# Antibody Fv designs against a bacterial isochorismatase-like domain-containing protein

The starting design is an antibody Fv that sits on a bacterial isochorismatase-like domain-containing protein through both chains. All three CDRs of the heavy chain (HC) cover target loops and nearby helical residues, while CDR-L1 and CDR-L3 of the light chain (LC) meet a helix and neighboring loops.

Target: MMHKIGMFDRDSAYSLAGFENSGADFMSEYKSYIHDGKTIIASPHKVYGPEQNDLVLQLRKHRVDQVILAGMSANLCVESHLRELLEMGFEVAVVRDATAAAQIPDGDGYLAALTNFRFIANAVWSTDEAVERLRR

Starting design: VH: QVQLQESGGGLVNLGGSMTLSCVASGFIFGLYMMSWVRQTPEKTLELVAAIMAFSLMTYYPDTLKGRVTISRDNAKKTLYLQMSSLNFEDTALYYCARLNGDYDALAYWGQGTTVTVSS VL: DIELTQSPPSLPVSLGDQVSISCRSSQSLLFFDGYNNLHWYLQKPGQSPKLVIYKASNLLSGVPDRFSGSGSGTDFTLKISRVAAEDLGLYFCSQVLQLRVTFGSGTKLEIK

Here is the predicted structure of the unmutated complex.
Amino acid sequence: MMHKIGMFDRDSAYSLAGFENSGADFMSEYKSYIHDGKTIIASPHKVYGPEQNDLVLQLRKHRVDQVILAGMSANLCVESHLRELLEMGFEVAVVRDATAAAQIPDGDGYLAALTNFRFIANAVWSTDEAVERLRR
Amino acid sequence: QVQLQESGGGLVNLGGSMTLSCVASGFIFGLYMMSWVRQTPEKTLELVAAIMAFSLMTYYPDTLKGRVTISRDNAKKTLYLQMSSLNFEDTALYYCARLNGDYDALAYWGQGTTVTVSS
Amino acid sequence: DIELTQSPPSLPVSLGDQVSISCRSSQSLLFFDGYNNLHWYLQKPGQSPKLVIYKASNLLSGVPDRFSGSGSGTDFTLKISRVAAEDLGLYFCSQVLQLRVTFGSGTKLEIK
Repeated sequence: MMHKIGMFDRDSAYSLAGFENSGADFMSEYKSYIHDGKTIIASPHKVYGPEQNDLVLQLRKHRVDQVILAGMSANLCVESHLRELLEMGFEVAVVRDATAAAQIPDGDGYLAALTNFRFIANAVWSTDEAVERLRR
Repeated sequence: QVQLQESGGGLVNLGGSMTLSCVASGFIFGLYMMSWVRQTPEKTLELVAAIMAFSLMTYYPDTLKGRVTISRDNAKKTLYLQMSSLNFEDTALYYCARLNGDYDALAYWGQGTTVTVSS
Repeated sequence: DIELTQSPPSLPVSLGDQVSISCRSSQSLLFFDGYNNLHWYLQKPGQSPKLVIYKASNLLSGVPDRFSGSGSGTDFTLKISRVAAEDLGLYFCSQVLQLRVTFGSGTKLEIK
């Protein structure tokens, strides 16, 4: 689907009204991890990267220098976060089996993203490798 | 040890509905890609549904879209498959499987639960 | 999506024979890391599929060295140099790309 100006509906961009139990809310099976008192929720990013939200501010305030990145879409929002975090001086590993992207007739967004992650990320890990490294 | 145990199969009428369950242990449940794979009476293997790590995305083959749903309950460490509008082609042995990320392959499989659709 | 064409569908053999099973992918499975993401499973009667070879040529622990895998890009082969009784069953090739999982149609390795 082509996204036009309606993607950034002004009323919805200025309000979190109706967020709880909406389609924009966290998946119910993960809410206990989100509301555990230890998880920081950054404001939504505006287009693809974290340039206009508080993610980097939160990372700096907590003295985080190394980031493990997962989510979607791999070739869009995830790659944009990766590139901006690298520009800001973070070390970033991407978890390849915890990211995804769409396939369109012109190409596969996931394969494109994996290629770029290999070129620019500090590491490209499996979930198993990420879990092992976090237990050290 | 990764362990997967399917249940919920049985005899079901044409056009009916059912839910399969897969209880898991030996890993941090919500962090892994998991899937339902079925084996037909002709012994072919086919994907029924898959769910991404963190439940970020689900995938269904086009022929099954609209009548199957994959989901998980992290507190119960249980993966679910909901099927509706069952037809004779849904008769199969249903396996729960988990990705091994180092191999990039479905390396962990349960013993399967059988669904038989009858008229 | 990715299709896997497996042949032959049946392989009647005598114990001690050398056999080959072929798998062809509709698109390249050679990934950015230099590995071919094509896997082989053996399913013995009454059992679930067991992974025997991952990423085209890597044997899982406990798989005898009479098994080998080869190929690159779109064409892959599993070979057994001397078929033993415990090697009989159904063989499947498979690939995983994100959530899209595909299997070959299977090859039954059975006694003549």

Every structure and outcome here is computed, not measured. Numbering is sequential along each chain. Binder residues carry HC or LC, and all others are the target's.

Initially, HC Tyr32 and HC Arg98 converge on target Asp128, HC Phe54 lies against Tyr30, and HC Asp104 pairs with Arg96. LC Phe31 and LC Phe32 cover Leu111 and Leu114, and LC Arg100 pairs with Asp108. Each variant is built on and compared with the current lead, at first the starting design.

Variant 1. What HC p.Tyr32Ser/p.Asp104Pro does to predicted binding is weaken it. Serine lacks the ring that rests on target Thr127 and Asp128, and proline cannot keep the salt bridge to Arg96. The variant cannot be placed reliably, so these losses are inferred.

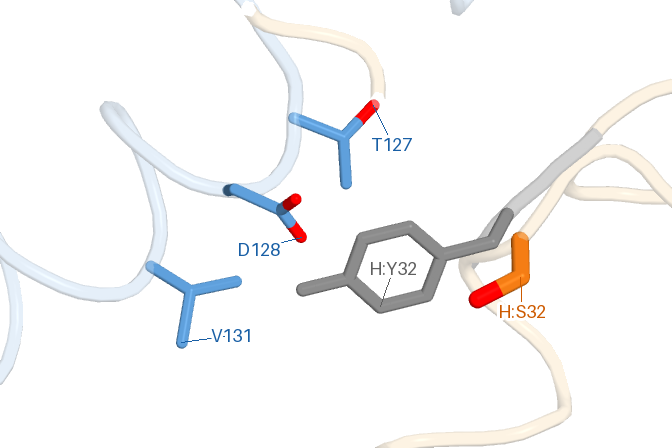
HC p.Tyr32Ser, with the old side chain gray, the new one orange, and target Thr127, Asp128 and Val131 blue. Only one of the repeated predictions is pictured each time, with dashes for its possible hydrogen bonds; only those that persist from model to model count as bonds in the text.

Variant 2. Owing to LC p.Phe32Tyr/p.Gln98Phe, the modelled complex weakens. In the current lead, LC Phe32 touches Leu114 and Arg118, while LC Gln98 lies against Ala100 and Tyr110 and hydrogen-bonds to the Ala101 backbone. A phenylalanine side chain cannot make that bond, a possible cause, though the new pose is uncertain.

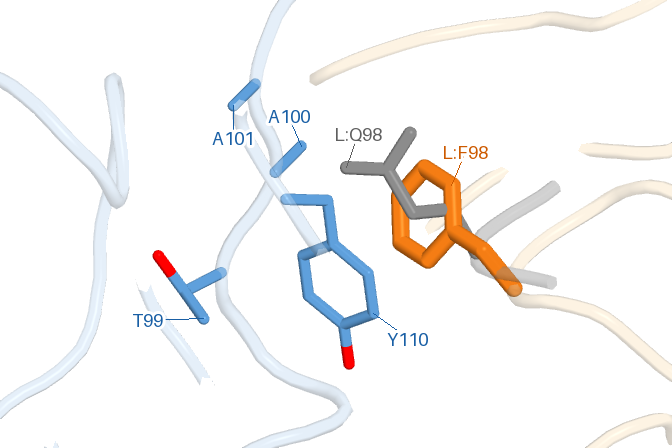
LC p.Gln98Phe with target Ala100, Ala101 and Tyr110.

Variant 3. The CDR-H2 and CDR-H3 edits HC p.Leu56Val/p.Leu99Phe/p.Gly101Thr greatly weaken predicted binding. The original leucines touch Gly71 and Asp97 respectively, and the HC Gly101 backbone hydrogen-bonds to Arg96 and Asp128. Extra bulk in CDR-H3 may prevent this close approach, but no dependable pose emerges.

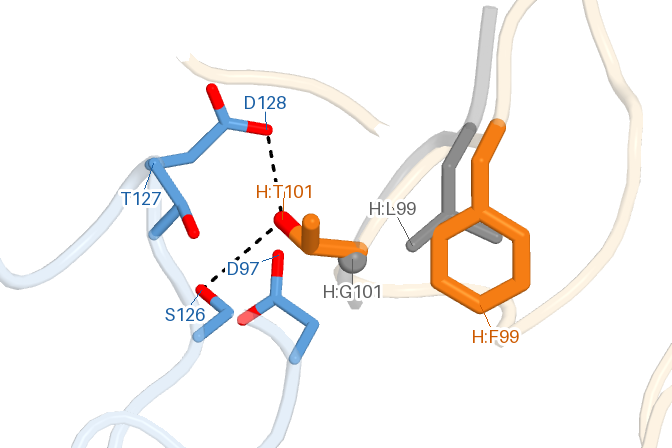
HC p.Leu99Phe/p.Gly101Thr with target Asp97, Ser126 and Asp128.

Variant 4. HC p.Phe54Met/p.Leu56Ala/p.Gly101Arg is predicted to be highly unfavorable against the target. It removes the ring lying on Tyr30 and Ala98, shortens the side chain beside Gly71 and replaces the closely held glycine with a long cation. The new contacts are unresolved, and any of these could contribute.

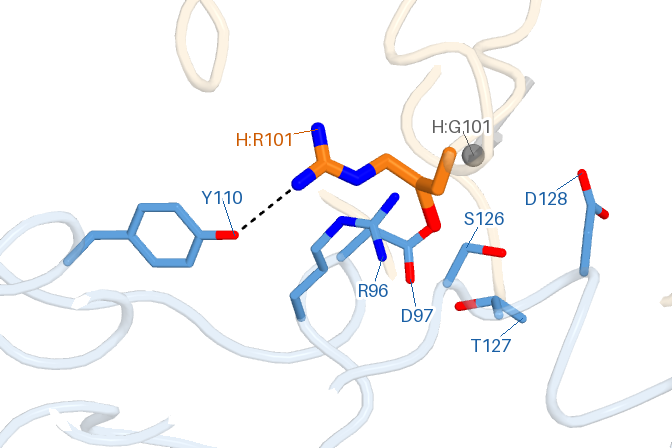
HC p.Gly101Arg with target Arg96, Asp97 and Asp128.

Variant 5. What HC p.Asn100Tyr/p.Gly101Glu does to computed binding is weaken it sharply. HC Asn100 only grazes Asp128 beforehand. The edits add bulk and negative charge near Asp97 and Asp128, suggesting crowding or repulsion, although the model offers no trustworthy placement.

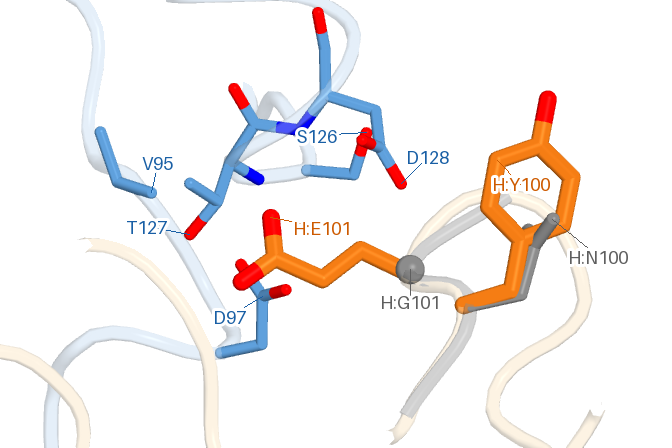
HC p.Asn100Tyr/p.Gly101Glu laid onto the earlier design's pose, with target Asp97 and Asp128.

Variant 6. Owing to HC p.Tyr32Phe/LC p.Asp33Glu, the modelled complex strengthens. LC Asp33 scarcely reaches Arg118, whereas the longer glutamate rests against it and forms a salt bridge. That plausibly outweighs the hydrogen bond to Asp128 given up at HC position 32, whose ring contacts remain. This variant becomes the current lead.

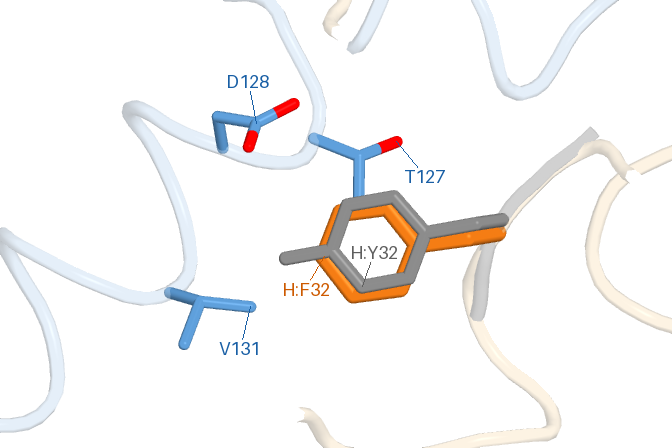
HC p.Tyr32Phe with target Thr127, Asp128 and Val131.

Variant 7. The CDR edits HC p.Phe32Tyr/HC p.Leu56Ile/LC p.Phe32Tyr leave predicted binding about as is. The hydrogen bond to Asp128 returns, and HC Ile56 reaches Met72 as well as Gly71. Perhaps offsetting this, LC Tyr32 loses Thr115, HC Met52 leaves Ala98 and Thr99, and HC Asp102 nears the like-charged Asp128. The current lead stands.

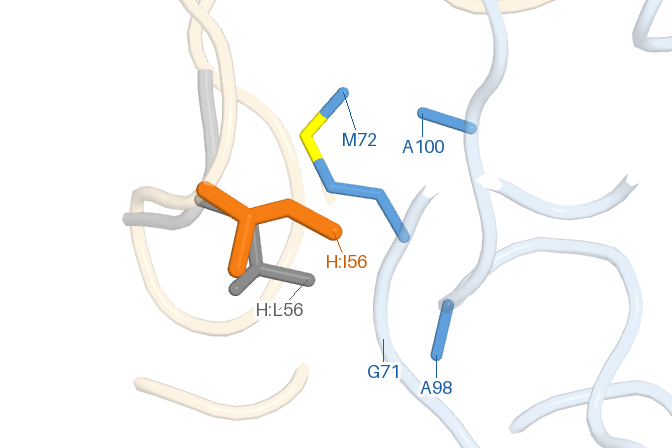
HC p.Leu56Ile with target Gly71 and Met72.

Variant 8. HC p.Leu56Ile/LC p.Phe32Tyr/LC p.Leu99Ala is computed to be favorable and becomes the current lead. HC Ile56 adds Met72 and Thr99 to the Gly71 contact, suggesting that its branching suits these loops, and LC Tyr32 keeps Leu114 and Arg118. LC position 99 makes no lasting target contact before or after, so any contribution from it is probably indirect.

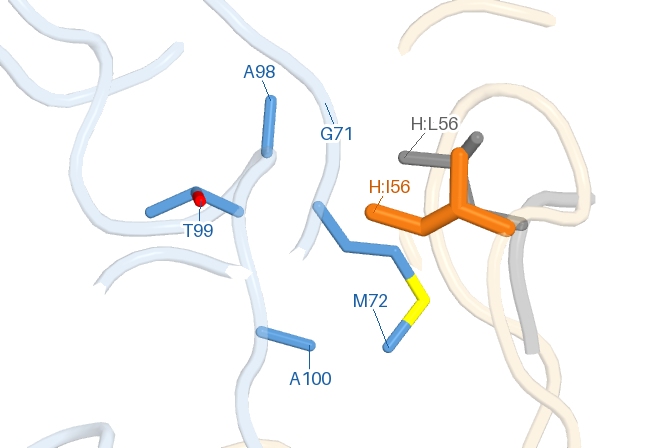
HC p.Leu56Ile with target Gly71, Met72 and Thr99.

Variant 9. What HC p.Phe32Tyr/p.Asn100Gly does to predicted binding is strengthen it. The restored hydroxyl hydrogen-bonds to Asp128, while glycine surrenders most of the asparagine's contact with Asp97. Glycine may help CDR-H3 settle, but neither edit is tested alone. Both carry forward into the current lead.

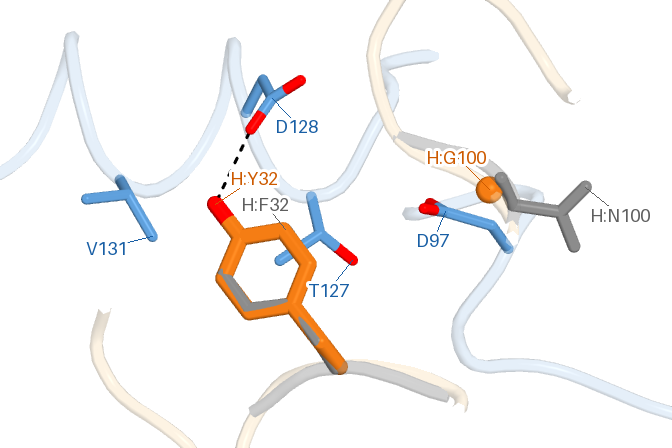
HC p.Phe32Tyr/p.Asn100Gly with target Asp97, Thr127 and Asp128.

Variant 10. Owing to HC p.Gly101Glu/LC p.Arg100Val, the modelled complex weakens greatly. The backbone hydrogen bond at HC position 101 shifts from Asp97 to Asp128, and the new carboxylate sits near that same acid. Valine also loses the salt bridge to Asp108, so both edits appear to worsen the charge match.

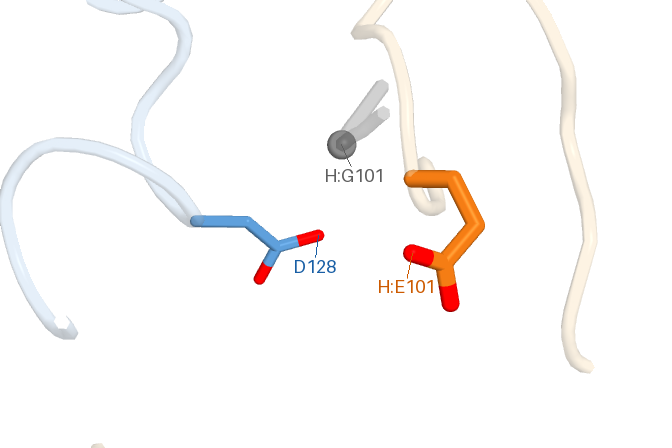
HC p.Gly101Glu with target Asp128, the old binder laid onto the new pose.

Variant 11. The heavy-chain edits HC p.Ile28Val/p.Phe54Lys/p.Arg98Lys severely weaken expected binding. HC Lys54 only brushes Tyr30, losing the phenylalanine's packing and backbone hydrogen bond. HC Lys98 keeps its charge but loses the Asp128 salt bridge, suggesting that arginine's reach and shape matter. HC Val28 drops marginal contacts with Val131 and Arg135.

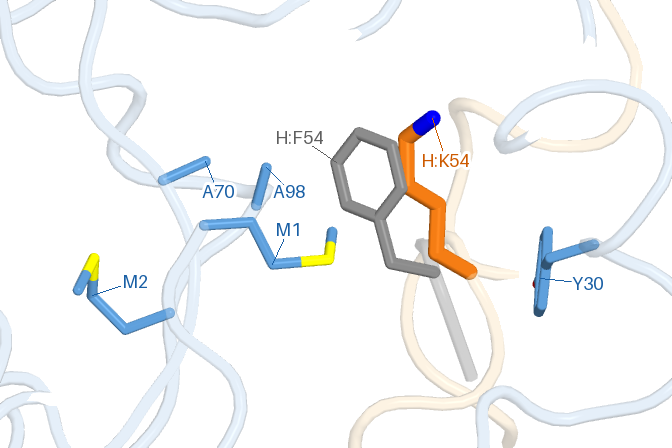
HC p.Phe54Lys with target Tyr30, Ala70 and Ala98.

Variant 12. HC p.Gly101Tyr/LC p.Tyr32Trp is predicted to be strongly unfavorable. Beforehand, the glycine backbone bonds to Asp97 and LC Tyr32 covers Leu114 and Arg118. Both replacements are larger and may not fit, though there is no reliable pose to confirm it.

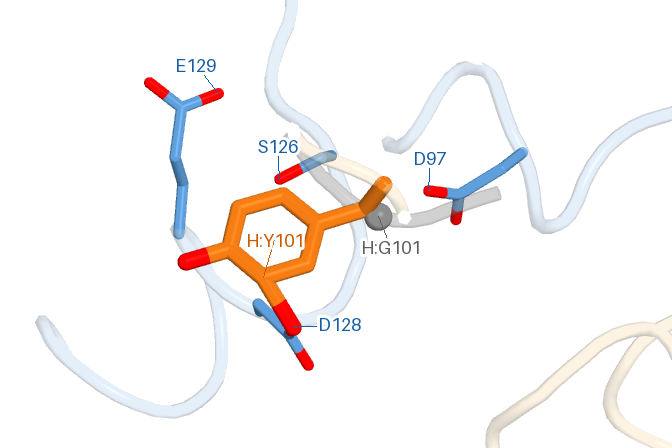
HC p.Gly101Tyr with target Asp97, Ser126 and Asp128.

Variant 13. What HC p.Asp102Ser/LC p.Tyr32Phe does to modelled binding is leave it roughly unchanged. Serine keeps the hydrogen bonds to Ser126 and Asp128 while removing a like charge, and phenylalanine still covers Leu114 and Arg118. Neither the carboxylate nor the ring's hydroxyl seems essential. The current lead stays.

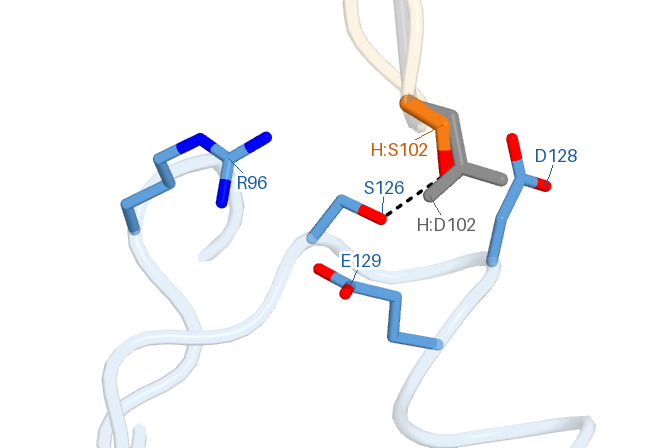
HC p.Asp102Ser with target Ser126, Asp128 and Glu129.

Variant 14. Owing to HC p.Tyr32Ala/LC p.Tyr32His, the predicted complex weakens. Alanine loses hold of Thr127 and Asp128. Histidine gains a hydrogen bond to Arg118 but leaves Leu114. Reduced packing on either chain could explain the result.

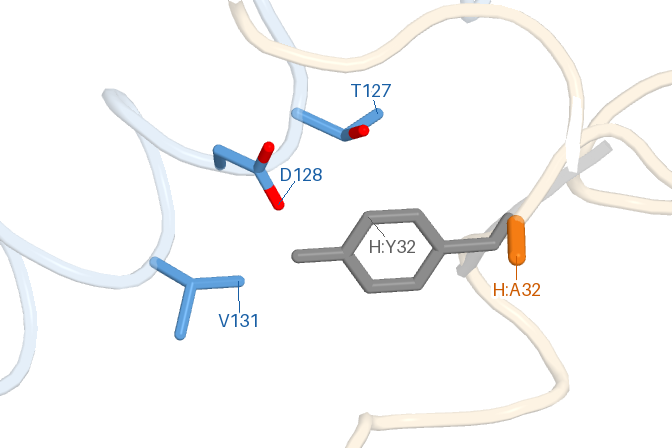
HC p.Tyr32Ala with target Thr127, Asp128 and Val131.

Variant 15. The loop edits HC p.Tyr32Thr/HC p.Gly100Asp/LC p.Leu97Pro greatly weaken computed binding. Threonine hardly reaches Asp128, which the tyrosine hydrogen-bonds to, and the new aspartate places a like charge beside it. Proline loses the leucine's hydrophobic contact with Leu111. HC Phe54 also parts from Tyr30, suggesting that the disturbance spreads.

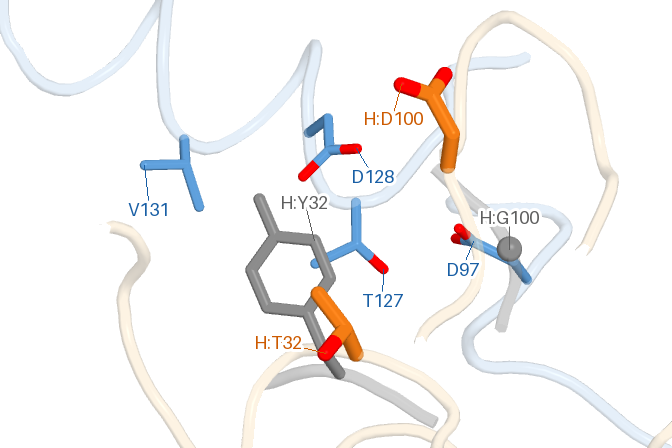
HC p.Tyr32Thr/p.Gly100Asp with target Asp97, Thr127 and Asp128.

Variant 16. HC p.Phe54Ser/LC p.Tyr32Gln is modelled as very unfavorable. Serine merely skims Tyr30, where phenylalanine lies against both Tyr30 and Ala70, and glutamine holds neither Leu114 nor Arg118. Smaller polar side chains appear to be poor substitutes for rings on these patches.

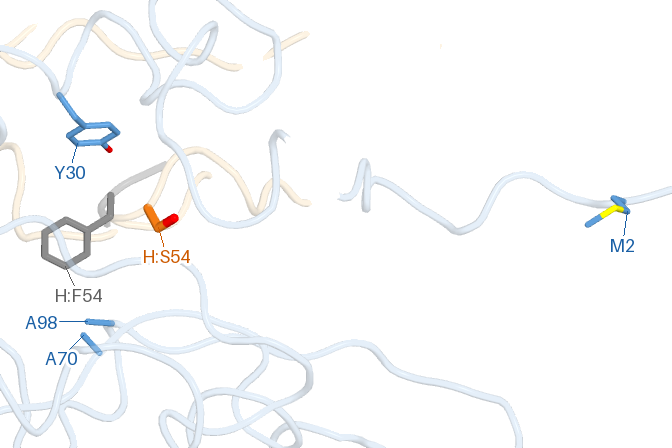
HC p.Phe54Ser with target Tyr30, Ala70 and Ala98.

Variant 17. What HC p.Met33Glu/p.Gly100Asp does to predicted binding is weaken it severely. Glutamate loses the methionine's contact with Asp97, and aspartate brings negative charge close to Asp128. Backbone hydrogen bonds from CDR-H3 to both acids disappear, consistent with repulsion.

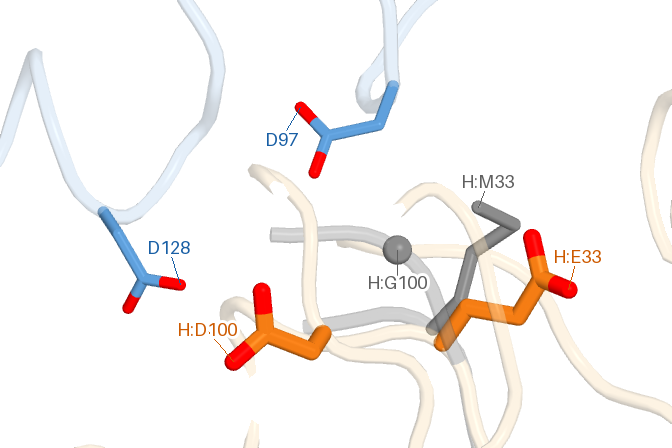
HC p.Met33Glu/p.Gly100Asp with target Asp97 and Asp128.

The best design overall is variant 9, which differs from the start by HC p.Leu56Ile/p.Asn100Gly and LC p.Phe32Tyr/p.Asp33Glu/p.Leu99Ala. Its predicted binding is far better than the starting design's, and its interface is modelled with moderate confidence.

Final design: VH: QVQLQESGGGLVNLGGSMTLSCVASGFIFGLYMMSWVRQTPEKTLELVAAIMAFSIMTYYPDTLKGRVTISRDNAKKTLYLQMSSLNFEDTALYYCARLGGDYDALAYWGQGTTVTVSS VL: DIELTQSPPSLPVSLGDQVSISCRSSQSLLFYEGYNNLHWYLQKPGQSPKLVIYKASNLLSGVPDRFSGSGSGTDFTLKISRVAAEDLGLYFCSQVLQARVTFGSGTKLEIK

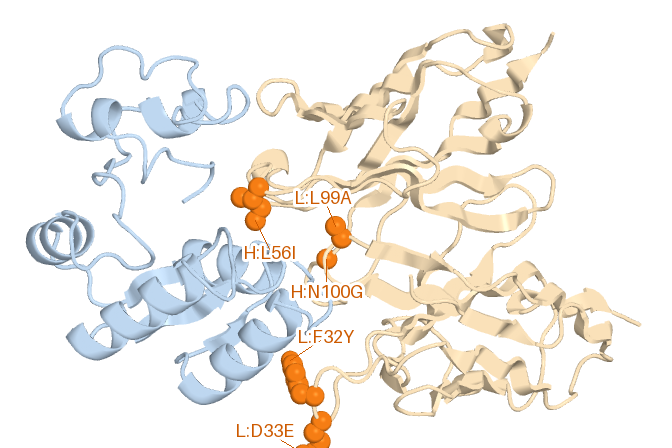
The final complex, with the target pale blue, the binder pale orange and side chains that differ from the start as orange spheres.

Against this target, the predictions favor aromatic rings at HC position 32 (tyrosine or phenylalanine, over Thr127 and Asp128), HC position 54 (phenylalanine, on Tyr30) and LC position 32 (phenylalanine or tyrosine, on Leu114 and Arg118). HC Ile56 and LC Leu97 add branched hydrophobic packing, and LC Gln98 supplies a hydrogen bond to the target backbone. The favored charge pairs are HC Arg98 with Asp128, HC Asp104 with Arg96, LC Arg100 with Asp108 and LC Glu33 with Arg118.

Beside Asp97 and Asp128, the predictions favor glycine at HC positions 100 and 101, with aspartate or serine at HC position 102. Every variant replacing HC Gly101 fares far worse, whether the newcomer is neutral, positive or negative, which points to limited room or backbone geometry. The changes to avoid are any side chain there, added acids near this acidic patch, smaller or non-aromatic replacements for the rings, and broken salt bridges. Because the edits always come in groups, each single-position preference remains an inference.